Engineer: A phenylalanine, the last of three in a row, stands out in our target, a chalcone isomerase domain-containing protein from Alteromonadaceae.

Target: MANPVAELKKVGAAKLEIFFFDIYFSTLFSADGNYQENTFPIALKIKYLRDIKSKDLLERTQQEWQKLGYSDEDTQPWLEKLATMWPNINKHDELTLLVQSDGTSEFYLNDEAIGEIQDTKFGRHFLAIWLDKNCSYPKLRKQLIGGE

Starting minibinder, 94 residues: SEEEERRRRRLAREIERLLRRYERLLRRYRRQGGDGADEFDNGLREMRRFLRALAEAARRNEMPLSALNNAYREARNILKLMIDELEEDIRENQ

Computed backbone of the complex, before any changes:
């Protein structure tokens, strides 16, 4: 068992609530506990509050990247890689992305490493779903980066 | 635009099919004596309340079409999750 955030400090935390349904609780970690854009290592830990099929995780990721203006041509290789590693999520599972200091990414399910992405562009584009100024949930972003 | 309205109508039809499926599953769950039936029924009522508010906003031109489409898409996605949870509870209750 690995602890991908053992050497990191909490930056902020937020719950994703859509309509009246709680979806997950998320926590952002960094080396010093402060958020700075494109500064690694950085980790996002998501504790799911519902069962979610891997197909739906992938579909949602694609939708969010499209909203951010990323082309399907650029993101398709990443979606294919994620499809090989993301299982169906059970309620209370924790899925963690660690973007390492060299820019590579690892995913953990309940502190077990489940895959790696060597493309150093992946980490910032995936985290943009939560952290870009044009993300779908600005209140969630504010809380994750240490605000109210 | 006409394209965005067609998309909204397609989403609305998909949502209606999912609602009918959820209602059928909920009736099955109640017949089995499912412990969580009232909670799933409350979820259905909340979803219907939200969808009625969206339909009202659409009729009154209170939201841009892009925002309506996003809201309908979110509702469809949540309803799929609700169906998955209810199907799992049905399987566990058998």
């Amino acid at each position: 068992m690995a602890n991908p955030v053992a050497e990191l400090k909490k930056v902020g935390a937020a719950k994703l609530e859509i309509f009246f349904f709680d979806i997950y609780f998320s926590t952002l970690f960094s080396a010093d506990g402060n958020y700075q854009e494109n500064t690694f290592p950085i980790a996002l830990k998501i504790k799911y509050l519902r069962d979610i099929k891997s197909k739906d995780l992938l579909e949602r990721t694609q939708q969010e990247w499209q909203k951010l203006g990323y082309s399907d041509e650029d993101t398709q290789p990443w979606l294919e890689k994620l499809a090989t590693m993301w299982p169906n999520i059970n309620k209370h599972d924790e899925l963690t992305l660690l973007v390492q200091s060299d820019g590579t990414s690892e995913f953990y399910l309940n502190d077990e490493a489940i895959g790696e992405i060597q493309d150093t562009k992946f980490g910032r584009h995936f985290l943009a779903i939560w952290l870009d100024k044009n993300c779908s949930y600005p209140k969630l972003r504010k809380q994750l980066i240490g605000g109210e | 635009s006409e394209e965005e309205e067609r998309r909204r109508r397609r989403l609305a039809r998909e949502i209606e099919r999912l609602l009918r499926r959820y209602e059928r599953l909920l009736r099955r769950y109640r017949r089995q004596g499912g412990d969580g039936a009232d909670e799933f029924d409350n979820g259905l009522r909340e979803m219907r309340r939200f969808l009625r508010a969206l339909a009202e906003a659409a009729r009154r031109n209170e939201m841009p079409l892009s925002a309506l489409n996003n809201a309908y898409r979110e509702a469809r996605n949540i309803l799929k999750l609700m169906i998955d949870e209810l199907e799992e509870d049905i399987r566990e209750n058998q």

Analyst: Every structure and outcome here is computed, with no experiment to confirm it. The starting design, our first reference, has no reliably predicted binding position.

Engineer: Assess whether N77D/E85D damages binding.

Analyst: It does; predicted binding suffers. Both substitutions lie in the binder's third helix. Neither design docks convincingly, so contacts cannot explain the loss.

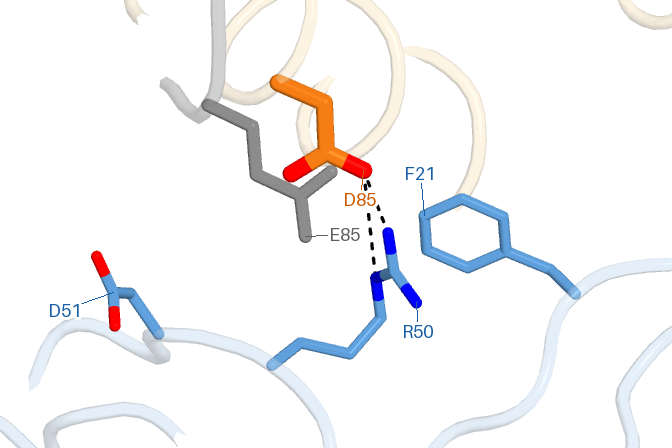
E85D near target F21, R50 and D51, with the old side chain gray, the new one orange and target residues blue. In every panel, a dashed line is a polar contact in that particular model; the text goes by what most predictions agree on, which may be fewer bonds.

Engineer: What consequence does L81Y have?

Analyst: Predicted binding becomes weaker. Tyrosine adds bulk to the third helix, but the placement remains too uncertain to say why that matters.

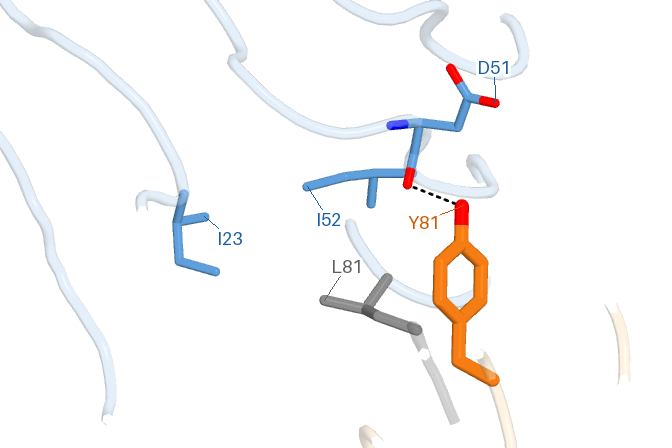
L81Y near target I23, D51 and I52.

Engineer: Statement: E46R/N70D would impair recognition. True?

Analyst: Not true; predicted recognition improves, and this becomes the reference. A credible complex appears, with binder R46, in the second helix, against target F20, and binder D70, in the third, forming a salt bridge with target K67. Arginine can lie along an aromatic ring and aspartate complements lysine, so either may contribute.

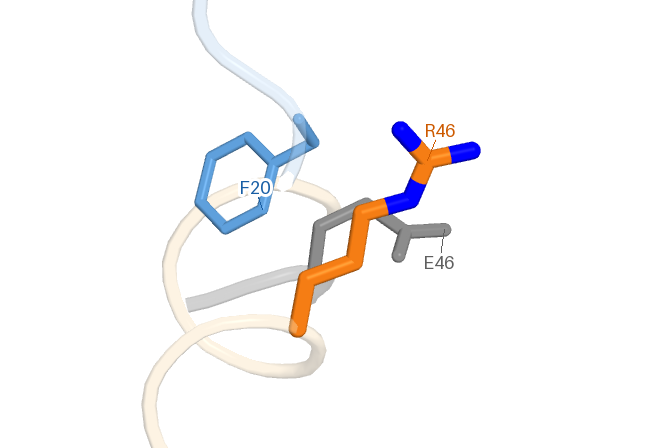
E46R beside target F20.

Engineer: What happens if we go with G43D/N77F/L81T?

Analyst: Modelled binding improves, and we keep all three. Binder position 43 goes from grazing target F20 to resting against F21. Position 77 trades a hydrogen bond with target Q63 for packing against I52 and R60, whose nonpolar parts plausibly suit a ring. The smaller T81 retains target I52 but lets go of F21. Their individual effects cannot be separated.

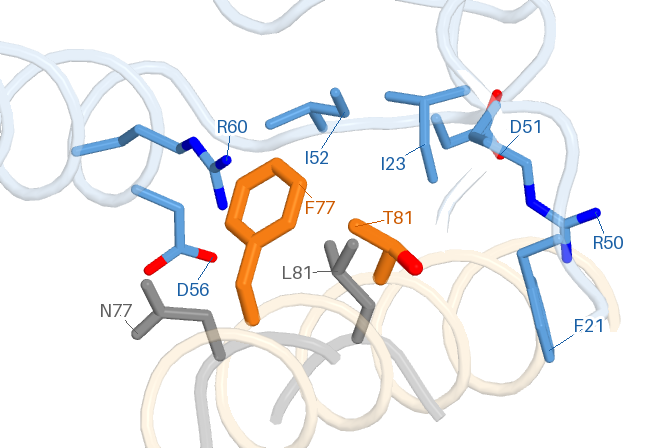
L81T and N77F among target F21, I52, D56 and R60.

Engineer: Assess whether E85I damages binding.

Analyst: It does; predicted binding suffers. Binder E85 forms a salt bridge with target R50 and lies against D51, despite their like charges. Isoleucine only brushes R50, so the lost charge pairing is a likely cause. We keep glutamate.

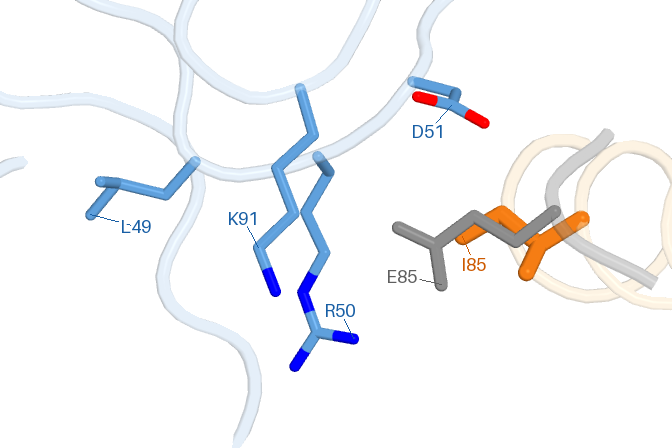
E85I near target R50 and D51.

Engineer: What consequence does E88R have?

Analyst: Predicted binding becomes much stronger, giving a new reference. Binder E88, late in the third helix, hardly reaches target D51, whereas arginine forms a salt bridge with it, despite target K91 nearby. That may help in this setting, but other contacts shift too: binder R46 gains target F21, and binder E87 loses its bridge to target K53.

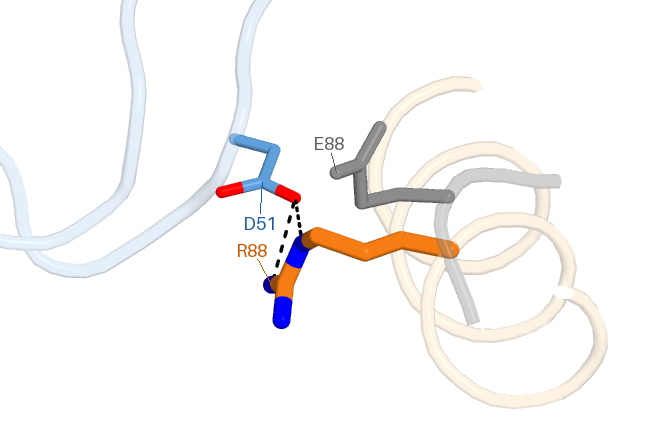
E88R beside target D51.

Engineer: Statement: E85I would impair recognition in this new reference. True?

Analyst: True, and the predicted loss is large. Here binder E85 both bridges to target R50 and hydrogen-bonds to the backbone of D51. Isoleucine touches R50 but can make neither bond. Binder R46 and M47 also slip off target F21, suggesting a wider disturbance.

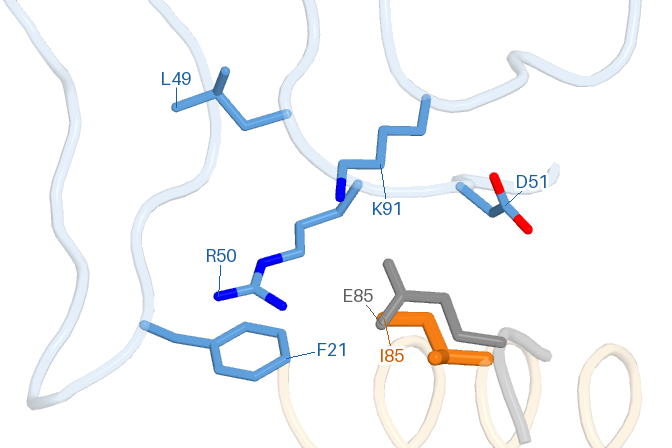
E85I among target F21, R50 and D51.

Engineer: What happens with R73K?

Analyst: Nothing really; predicted binding is roughly unchanged. Binder R73, in the third helix, rests against target Q63, which lysine scarcely reaches. That contact seems to matter little, and the reference stands.

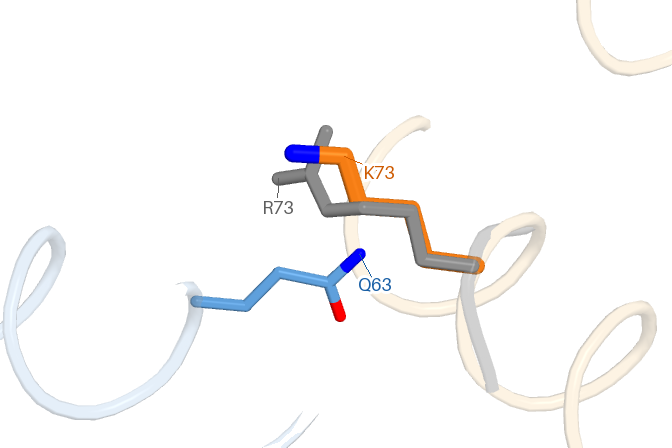
R73K beside target Q63.

Engineer: Assess whether F50Q damages binding.

Analyst: It doesn't; predicted binding is stable. Binder F50, in the second helix, covers target I18 and F19, while glutamine keeps only F19. A ring appears optional here, though the reference retains it.

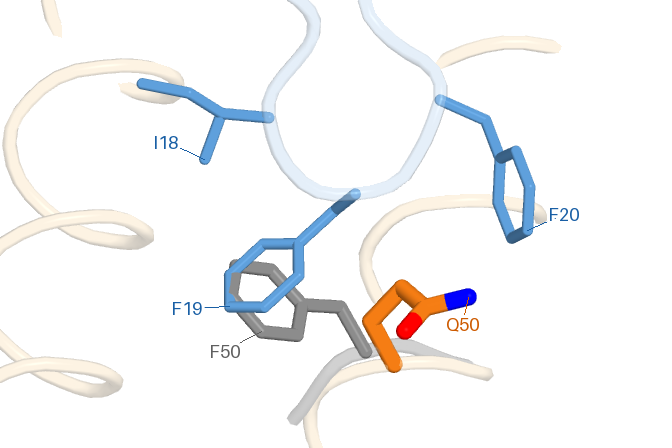
F50Q near target I18, F19 and F20.

Engineer: What consequence does D84S have?

Analyst: Predicted binding becomes stronger, and serine is carried forward. Binder D84, in the third helix, bridges to target K53 but sits close to the like-charged D56. Serine hydrogen-bonds to K53 without that repulsion, while binder E87 regains its bridge to K53 and binder K80 settles against target D56. A neutral polar group probably suits these mixed charges better.

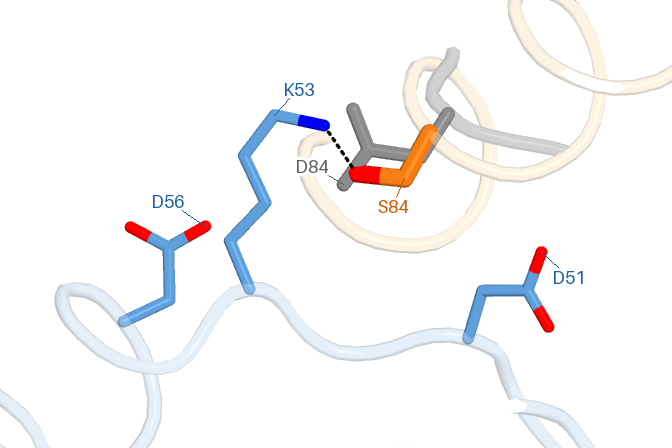
D84S among target D51, K53 and D56.

Engineer: Statement: R46F/M47I/F77V would impair recognition. True?

Analyst: True, severely, and the model no longer places the binder reliably. In the reference, binder R46 covers target F20 and F21, binder M47 meets F21, and binder F77 spans target I52, D56 and R60. Changing that much packing at once may be the trouble, but no single substitution can be blamed.

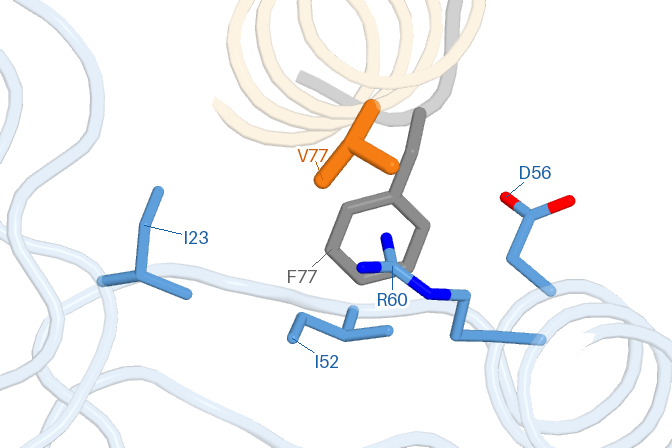
F77V near target I52, D56 and R60.

Engineer: What happens if we go with E74N?

Analyst: Predicted binding stays about level. Both side chains, midway along the binder's third helix, touch target I18 and hydrogen-bond to Y137. Asparagine trades packing on Y137 for a hydrogen bond to target R60. The charge seems dispensable, but E74 stays.

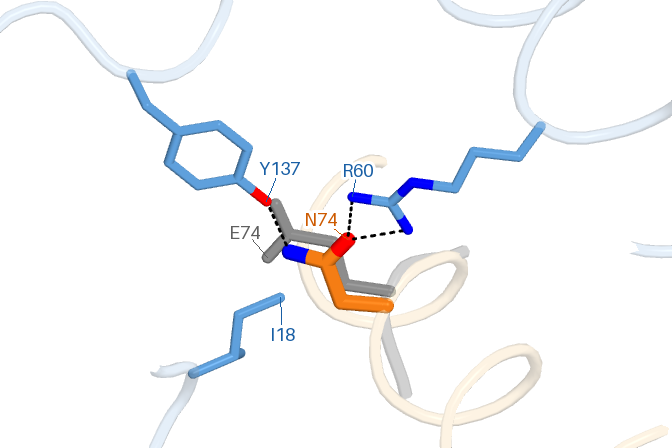
E74N among target I18, R60 and Y137.

Engineer: Assess whether E4L damages binding.

Analyst: It doesn't; modelled binding is stable. This position in the binder's first helix makes no lasting target contact with either side chain, and the reference is unchanged.

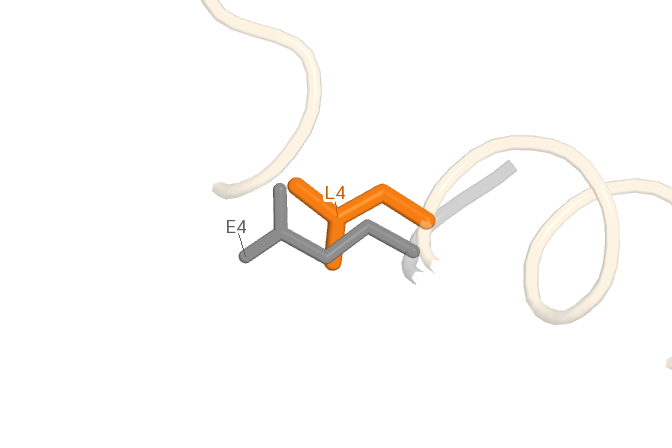
E4L, with no target residue close enough to draw.

Engineer: What consequence does D43N/I78V/R88E have?

Analyst: Essentially none in the prediction, so the reference holds. Binder N43 gives up the bridge to target R50 and moves from F21 to F20. The shorter V78 keeps target I18 and F21 but loses I23. Binder E88 touches target D51 without a salt bridge. New packing, including binder M47 on target F20 and binder F77 on target I18, may compensate. The bridge from R88 is therefore not required in every setting.

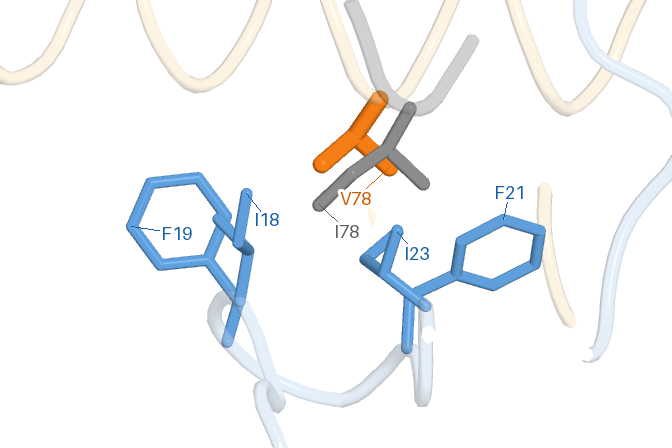
I78V among target I18, F21 and I23.

Engineer: Statement: R17E would impair recognition. True?

Analyst: Not true; predicted recognition stays steady. Neither residue at this first-helix position engages the target consistently, which probably explains why reversing the charge is tolerated. R17 remains.

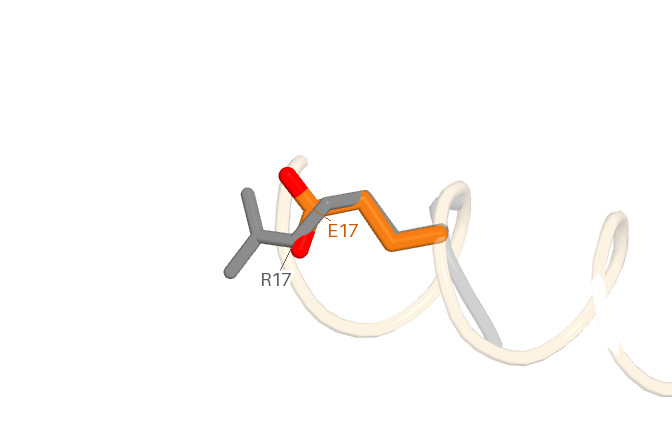
R17E, with no target residue close enough to draw.

Engineer: What happens with R46H?

Analyst: Little changes in predicted binding. Histidine lies against target F20 and F21 just as arginine does, suggesting that a flat polar group serves without a full positive charge. The reference keeps arginine.

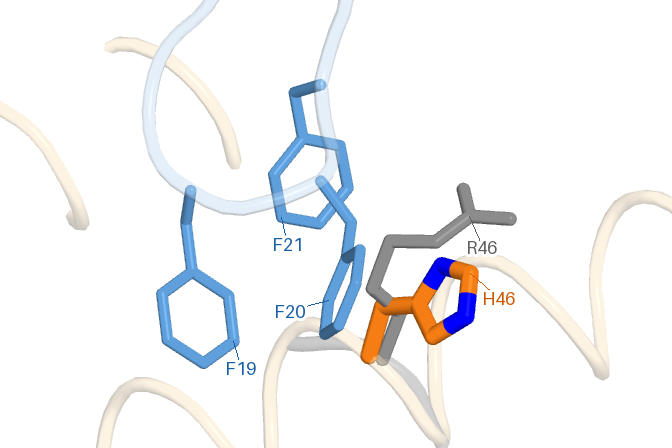
R46H near target F19, F20 and F21.

Engineer: Assess whether E85I damages binding now that S84 is beside it.

Analyst: It does; predicted binding suffers greatly. Isoleucine still touches target D51, but the backbone hydrogen bond and the bridge to target R50 disappear. The repeated losses suggest that this loop needs a polar partner.

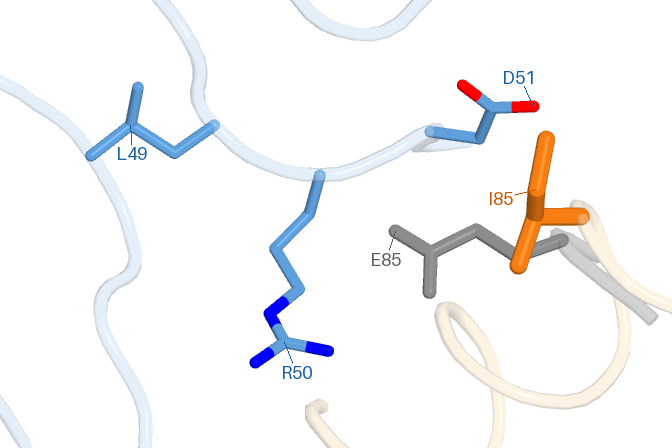
E85I near target L49, R50 and D51.

Engineer: Which design comes out best?

Analyst: The one carrying G43D/E46R/N70D/N77F/L81T/D84S/E88R. It has a confidently modelled interface and is predicted to bind far better than the start.

Its sequence is: SEEEERRRRRLAREIERLLRRYERLLRRYRRQGGDGADEFDNDLRRMRRFLRALAEAARRNEMPLSALNDAYREARFILKTMISELERDIRENQ

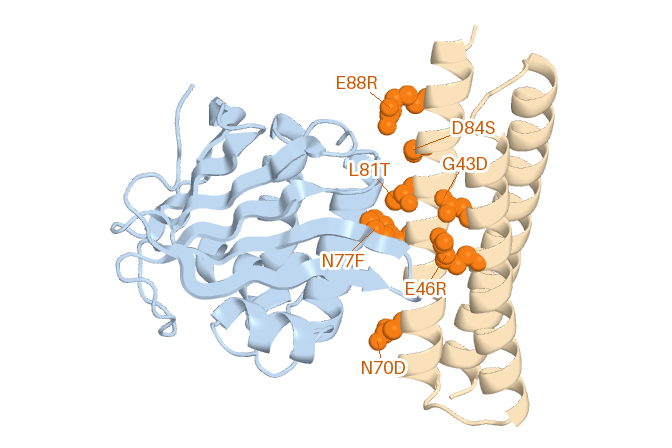
The whole final complex, with the target pale blue, the binder pale orange and side chains that differ from the start as orange spheres.

Engineer: What does this target want from a binder?

Analyst: The predictions favor packing from the second and third helices, bordered by matched polar groups. Binder R46, M47 and I78 cover the target's hydrophobic stretch around F21, with histidine also acceptable at 46. Binder F77 lies across target I52 and R60, and binder D70 pairs with target K67, though neither is tested alone.

Along the target loop from R50 to K53, the clearest preferences are for binder glutamate at 85 and small, neutral serine at 84. Arginine at 88, facing target D51, is favored too, although its value depends on context. Binder positions 4, 17, 50, 73 and 74 tolerate the substitutions tried. Avoid isoleucine at 85, an acid at 84 beside target D56, and the combined R46F/M47I/F77V change.